The binder covers a patch of beta strands and neighbouring loops on bacterial pyridoxamine 5'-phosphate oxidase. Much of this surface is nonpolar, with a few polar and charged side chains among the rest.

Target sequence: MAKQFPALDDKHIQFIEQQKLFFVATAADQGYVNVSPKGLDSLRIINKHTVAWLNLTGSGNESAAHILQNPRMTLMFCSFDKQPLILRLYGTATAIHPKDSDWPQYDGLFPDYRGARQIFLLSIELVQTSCGFAVPY

Starting design, a helical minibinder of 83 residues: GPTPEDLLNLFGELFTEEEKEEAKEKLEAIFEEAKSDGEVPEKADELLSQYVSDPHDVAFMAAMAMMIWLYQNNPEKYEAPIQ

In silico complex, binder last:
Amino acid sequence: MAKQFPALDDKHIQFIEQQKLFFVATAADQGYVNVSPKGLDSLRIINKHTVAWLNLTGSGNESAAHILQNPRMTLMFCSFDKQPLILRLYGTATAIHPKDSDWPQYDGLFPDYRGARQIFLLSIELVQTSCGFAVPY
Amino acid sequence: GPTPEDLLNLFGELFTEEEKEEAKEKLEAIFEEAKSDGEVPEKADELLSQYVSDPHDVAFMAAMAMMIWLYQNNPEKYEAPIQ
């Protein structure tokens, strides 16, 4: 029972902000889908169409390599509450690196974490909810 | 905390009831046998690929299985083991 939205709404944002972690999925044109859990403190909601997440070290490097060939990126947020909910953000991603001229603009959204590698900007094309999100609306 | 059954219920639309019961028993066995968090997503991926055709869904479920195992076996590490 899935519902689709063209952008984030206030209930989606509220749900996202309640989570402790989220999952990032990317894939190149060939190969396996990479899914990596991330702490919510690495995520910033820019506006209803755009989110940013900060890659420190390690797992985000595969995501960076994937989006060079295929810019599709999916974020997933889920809860196992009394009414379980999955929220997915589908879109296309751009990697911003420390050497890029717009890095200071986006780096300012985050605390000064050691080991920052990239900031990924996701342009949201579709928001999807499933498993009970629509019922208690 | 969350369990293998909770994971399968969250993605329950992807399974028949018979498939869900079978997958639950096998996923529980994976959890009982695993000695590290790395083993769980690999074995869960192999298992869930037998039931779920979309590899994105399989990958999400395998990552979630790892997190559930971590919470069950390492409550003091409630923070995600990510990054």

Every structure and binding outcome here comes from computational prediction, and none is measured.

At the start, the binder's fourth helix lies against the strands, with its Phe60 among target Phe23, Ala25, Val35, Thr74 and Met76, and its Asp57 paired with target Arg88. The first helix reaches target Phe80, Pro84 and Ile86. Each mutant makes one or more swaps in the incumbent, the best binder so far, and is compared with it.

## Mutant 1

Problem: Does swapping phenylalanine 60 to tryptophan leave predicted binding increased, decreased or unchanged?

Solution: Decreased. On the fourth helix, Phe60 nestles among target Phe23, Ala25, Val35, Thr74 and Met76, whereas the tryptophan mutant cannot be placed reliably. The larger ring probably overfills this site, and the incumbent stays.

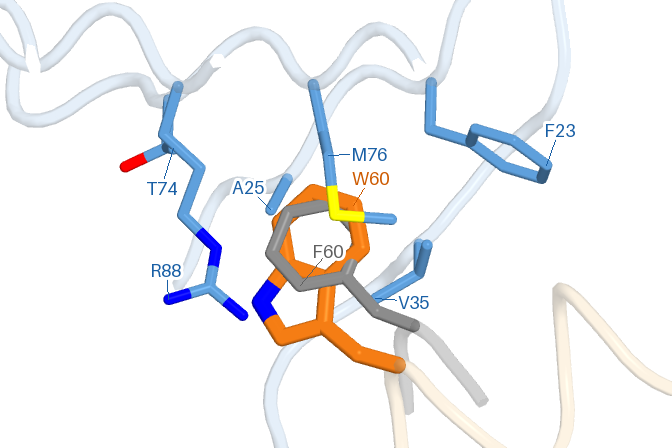
Phenylalanine 60 to tryptophan, with the old side chain gray, the new one orange, and target residues including Phe23, Val35 and Met76 blue. Each close-up shows one of several predicted models, with close polar atoms joined by dashes; some don't hold up in repeat predictions, and the text doesn't count them.

## Mutant 2

Problem: Is methionine 64 to valine a good or bad idea for binding?

Solution: A good idea, as predicted affinity rises. On the fourth helix, Met64 touches target Phe23, Met76, Cys78 and Phe80. Valine keeps only Phe23 and Phe80, while binder Ile68 now reaches Phe80 too. The compact side chain may let the helix settle more comfortably. Val64 is carried forward.

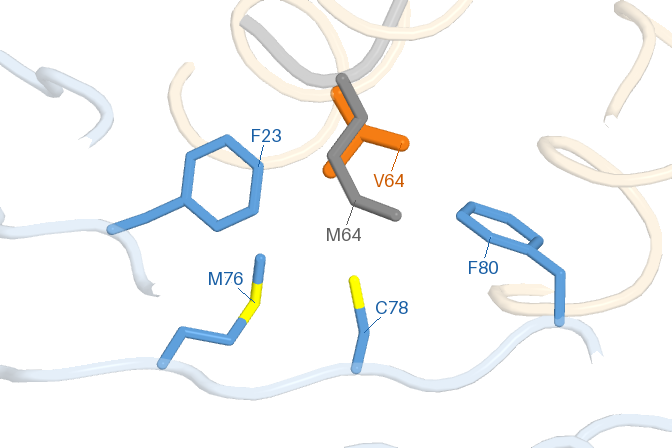
Methionine 64 to valine, beside target Phe23, Met76, Cys78 and Phe80.

## Mutant 3

Problem: Do phenylalanine 60 to tyrosine and methionine 67 to phenylalanine together improve binding?

Solution: No, predicted binding is far worse. In the incumbent's fourth helix, Phe60 fills its mostly nonpolar site and Met67 rests on target Phe23. The mutant has no dependable docking position and is dropped. A buried hydroxyl or a stiff ring at 67 could be responsible.

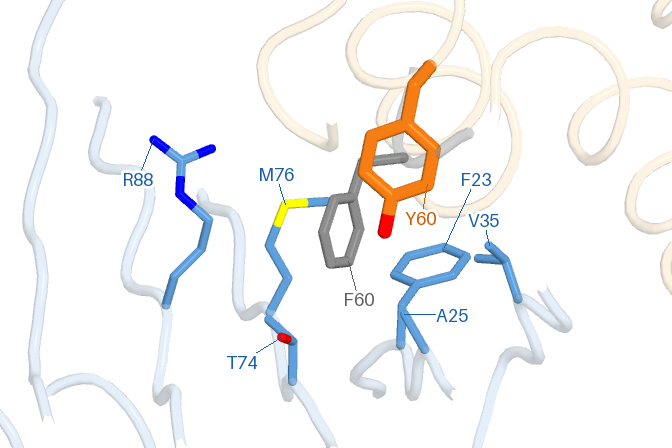
Phenylalanine 60 to tyrosine, among target residues including Phe23, Val35 and Met76.

## Mutant 4

Problem: How does the leucine 7 to phenylalanine mutant compare with the incumbent in affinity?

Solution: It is predicted to fall short. Leu7, on the first helix, only grazes target Phe80, and with phenylalanine the bound arrangement becomes uncertain. So light a contact does not explain the loss. Leucine stays.

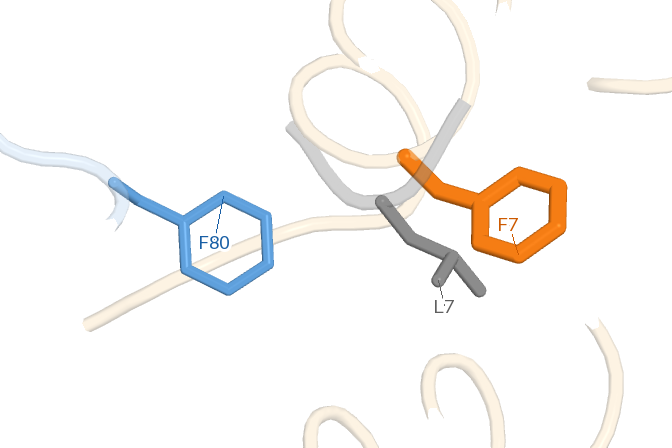
Leucine 7 to phenylalanine, near target Phe80.

## Mutant 5

Problem: Would proline 41 to glutamate with histidine 56 to leucine tend to improve or spoil binding?

Solution: The pair is expected to spoil it badly. Pro41, on the third helix, has no lasting target contact, while His56, on the fourth, leans on target Val33. The mutant yields no convincing complex and is set aside. Either altered packing at Val33 or a change in the binder's shape might be the cause.

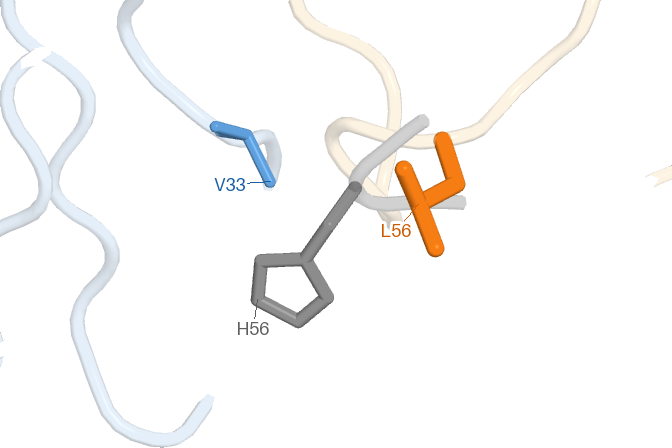
Histidine 56 to leucine, beside target Val33.

## Mutant 6

Problem: Is binding increased, decreased or unchanged by aspartate 45 to arginine?

Solution: Greatly increased, in the prediction. Asp45, on the third helix, makes no consistent contact. Arginine lies against target Tyr32 and hydrogen bonds to it and to the backbone of target Val33. The binder shifts, and its Ile68 leaves target Phe80. Arginine's long reach and hydrogen bond donors appear to supply a new anchor, and Arg45 joins the incumbent.

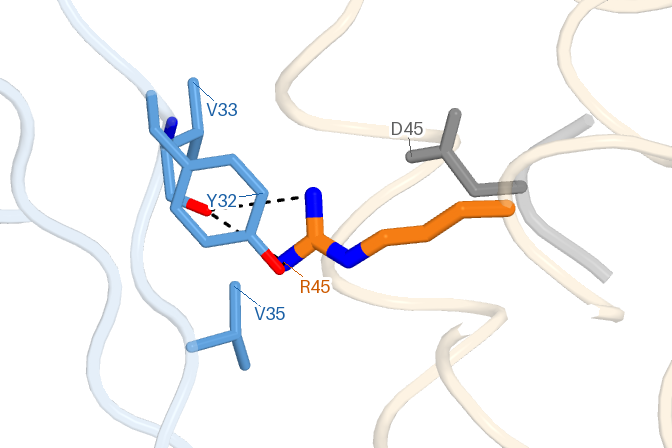
Aspartate 45 to arginine, with target Tyr32, Val33 and Val35.

## Mutant 7

Problem: Leucine 7 to proline plus phenylalanine 60 to tryptophan: good idea or bad?

Solution: Bad, since modelled binding drops steeply. Leu7 skims target Phe80 and Phe60 sits against the strands, but the mutant finds no trustworthy fit. Tryptophan was already unfavorable alone in an earlier incumbent, and proline may also disrupt the first helix. Neither is kept.

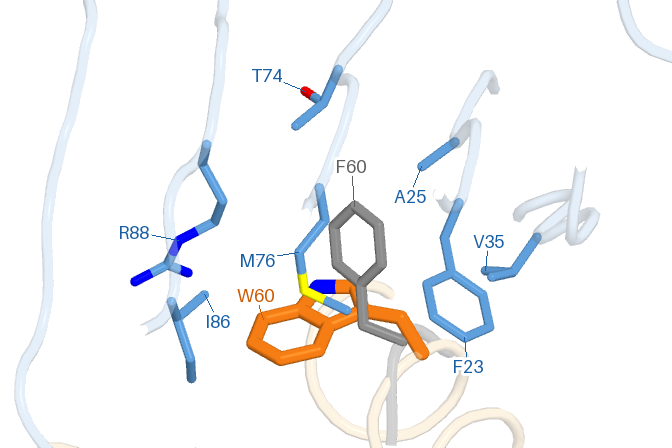
Phenylalanine 60 to tryptophan, with target residues including Phe23, Met76 and Ile86.

## Mutant 8

Problem: Does alanine 63 to leucine make the binder hold the target better?

Solution: No, it is predicted to bind far worse. Ala63, on the fourth helix, tucks against target Phe23 and Val35. With leucine the binder's placement is unresolved, which suggests room for little more than a methyl group. Alanine stays.

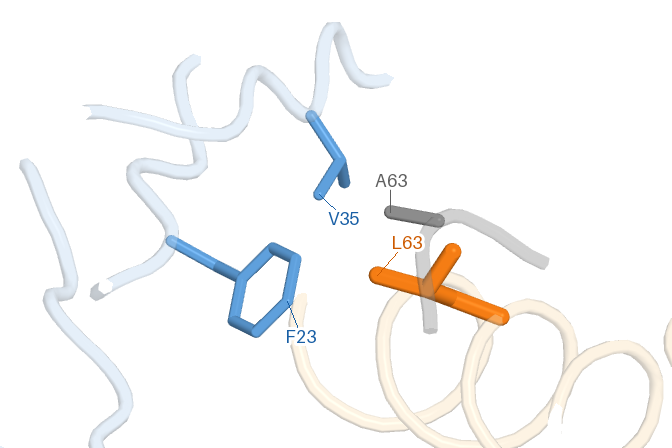
Alanine 63 to leucine, beside target Phe23 and Val35.

## Mutant 9

Problem: How does arginine 45 to valine measure up against the incumbent?

Solution: Its computed affinity falls far short. Valine gives up the packing and hydrogen bond with target Tyr32 and the bond to the target's Val33 backbone. Binder Met67 also loses target Pro37. A short, nonpolar side chain apparently cannot bridge this gap, so Arg45 remains.

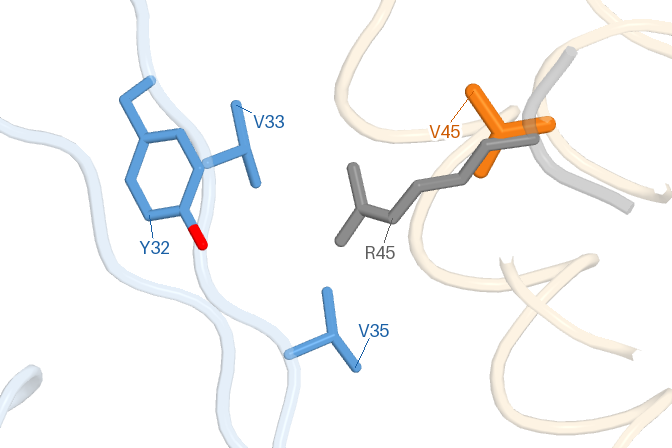
Arginine 45 to valine, with target Tyr32, Val33 and Val35.

## Mutant 10

Problem: Does asparagine 9 to lysine tend to improve or spoil binding?

Solution: It spoils predicted binding severely. Asn9, on the first helix, just brushes target Gly132 and Phe133, and the lysine mutant has no reliable bound position. These faint contacts leave the size of the loss unexplained. The incumbent stands.

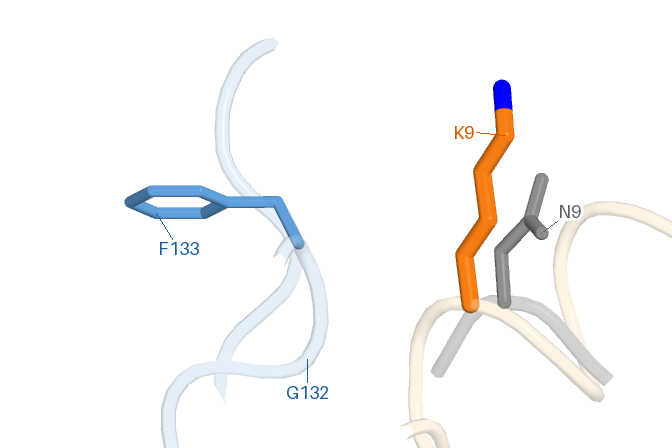
Asparagine 9 to lysine, near target Gly132 and Phe133.

## Mutant 11

Problem: With aspartate 57 to alanine and methionine 67 to alanine, is binding increased, decreased or unchanged?

Solution: Predicted binding is sharply decreased. On the fourth helix, Asp57 forms a salt bridge with target Arg88, and Met67 covers target Phe23 and Pro37. The alanines remove both charge and nonpolar bulk, and no credible complex emerges. Either loss could dominate, and both original residues stay.

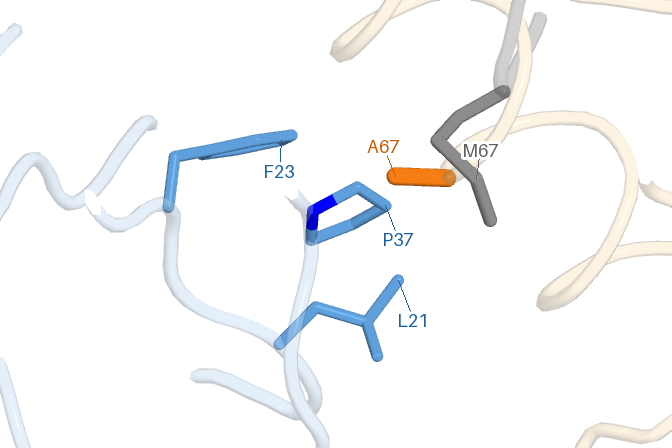
Methionine 67 to alanine, with target Leu21, Phe23 and Pro37.

## Mutant 12

Problem: Is methionine 66 to tryptophan with proline 81 to isoleucine a good or bad idea?

Solution: A good one, as predicted affinity rises greatly. Trp66, on the fourth helix, keeps methionine's contact with target Pro37. On the fifth, Pro81 hardly reaches target Leu21 and Cys78, whereas Ile81 presses on Pro37. Binder Met67 also gains target Leu21. Fuller nonpolar cover around Pro37 may explain the gain, though neither swap is tested alone. Both are carried forward.

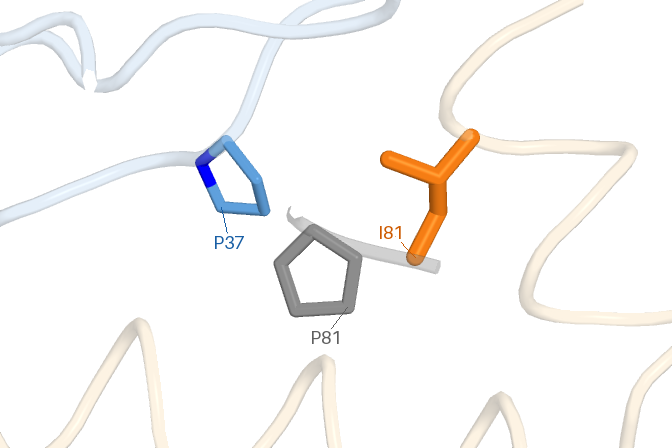
Proline 81 to isoleucine beside target Pro37, with the old binder laid onto the new pose.

## Mutant 13

Problem: In this new incumbent, does asparagine 9 to lysine improve binding?

Solution: No, computed binding is again far worse. Asn9 lightly touches target Gly132 and Phe133, while Lys9 meets target Pro84 and the binder moves. Binder Leu10 and Phe60 gain contact with target Phe133, Leu10 also through a backbone hydrogen bond. However, binder Phe11 loses target Met76 and Ile86, and binder Arg45 loses its bond to target Val33. The losses seem to outweigh the gains, and Asn9 stays.

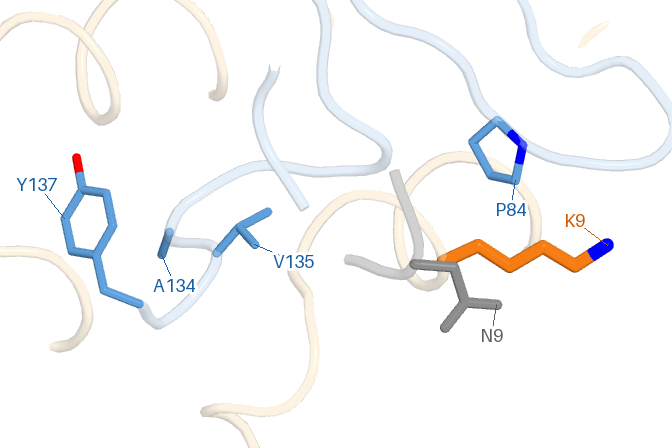
Asparagine 9 to lysine, with target Pro84, Ala134, Val135 and Tyr137.

## Mutant 14

Problem: How does tyrosine 78 to leucine with isoleucine 81 to phenylalanine compare with the incumbent?

Solution: It falls short in predicted affinity. These fifth-helix positions keep their partners, with 78 still skimming target Leu21 and 81 still on target Pro37. Binder Met67, though, leaves Pro37, and both it and binder Ile68 reach target Phe80. The larger ring may displace Met67, but the swaps cannot be judged separately. Neither is kept.

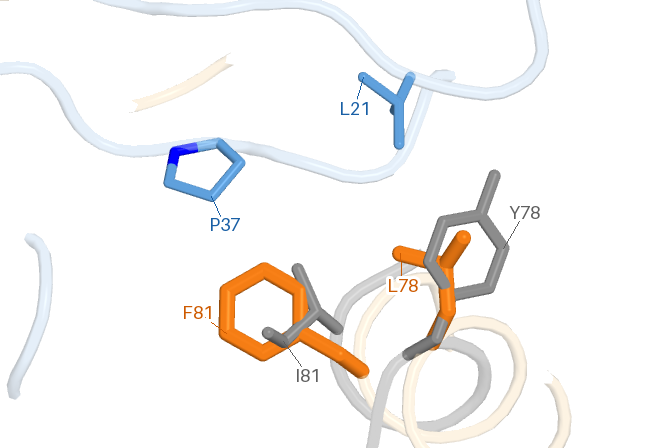
Isoleucine 81 to phenylalanine and tyrosine 78 to leucine, with target Leu21 and Pro37.

## Mutant 15

Problem: Would tryptophan 66 to arginine improve or spoil binding?

Solution: Seemingly neither, as predicted binding is about the same. Arginine only grazes target Pro37, where tryptophan packed, and binder Pro55 and Ala59 lose target Val33 and Val35, respectively. A large ring at 66 thus appears dispensable, though the incumbent keeps Trp66.

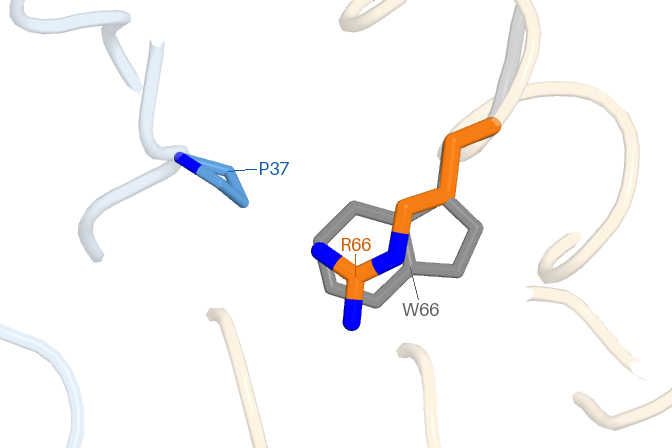
Tryptophan 66 to arginine, beside target Pro37.

## Mutant 16

Problem: Does aspartate 6 to alanine leave binding increased, decreased or unchanged?

Solution: Essentially unchanged, by prediction. Either side chain rests on target Phe80 from the first helix, so the charge probably contributes little. Asp6 is retained.

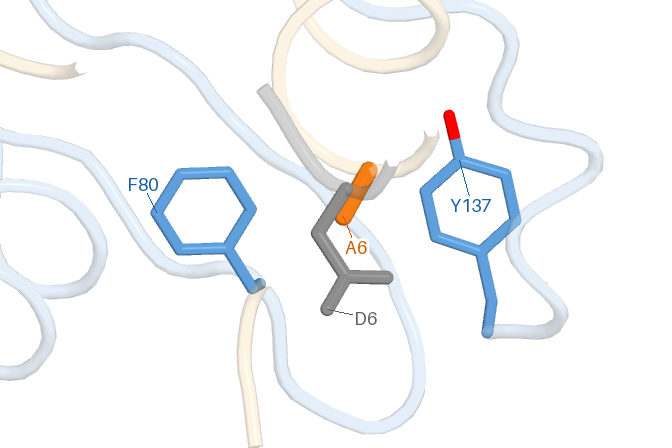
Aspartate 6 to alanine, with target Phe80 and Tyr137.

## The overall best design

Mutant 12 ranks highest, with predicted binding far better than the start. It carries Arg45, Val64, Trp66 and Ile81.

Final sequence: GPTPEDLLNLFGELFTEEEKEEAKEKLEAIFEEAKSDGEVPEKARELLSQYVSDPHDVAFMAAVAWMIWLYQNNPEKYEAIIQ

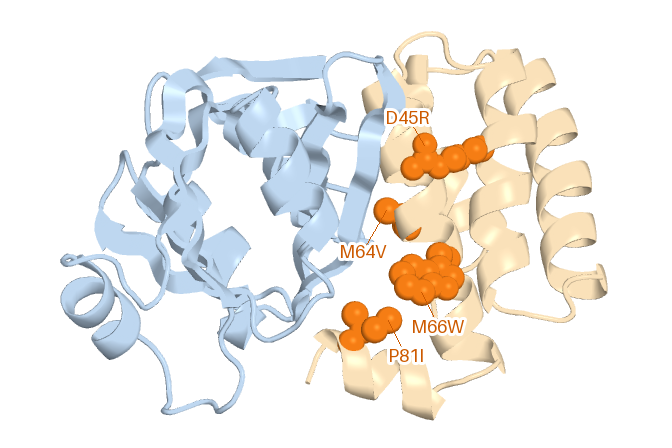
The final complex, with the target pale blue, the binder pale orange, and side chains that differ from the start as orange spheres.

The predictions favor a closely fitted nonpolar face on the binder's fourth helix: phenylalanine at 60, alanine at 63, compact valine at 64 and methionine at 67, all around target Phe23. Binder Leu10 and Phe11 extend this face to target Ile86, and Ile81 covers target Pro37. Among polar contacts, they favor arginine at binder position 45, reaching target Tyr32 and the Val33 backbone. The best design also keeps Asp57 paired with target Arg88, although neither Asp57 nor Met67 is tested alone.

Binder position 6 tolerates alanine, and 66 tolerates arginine. The predictions argue against extra bulk at 60 or 63, a short side chain at 45, lysine at 9, and phenylalanine or, probably, proline at 7.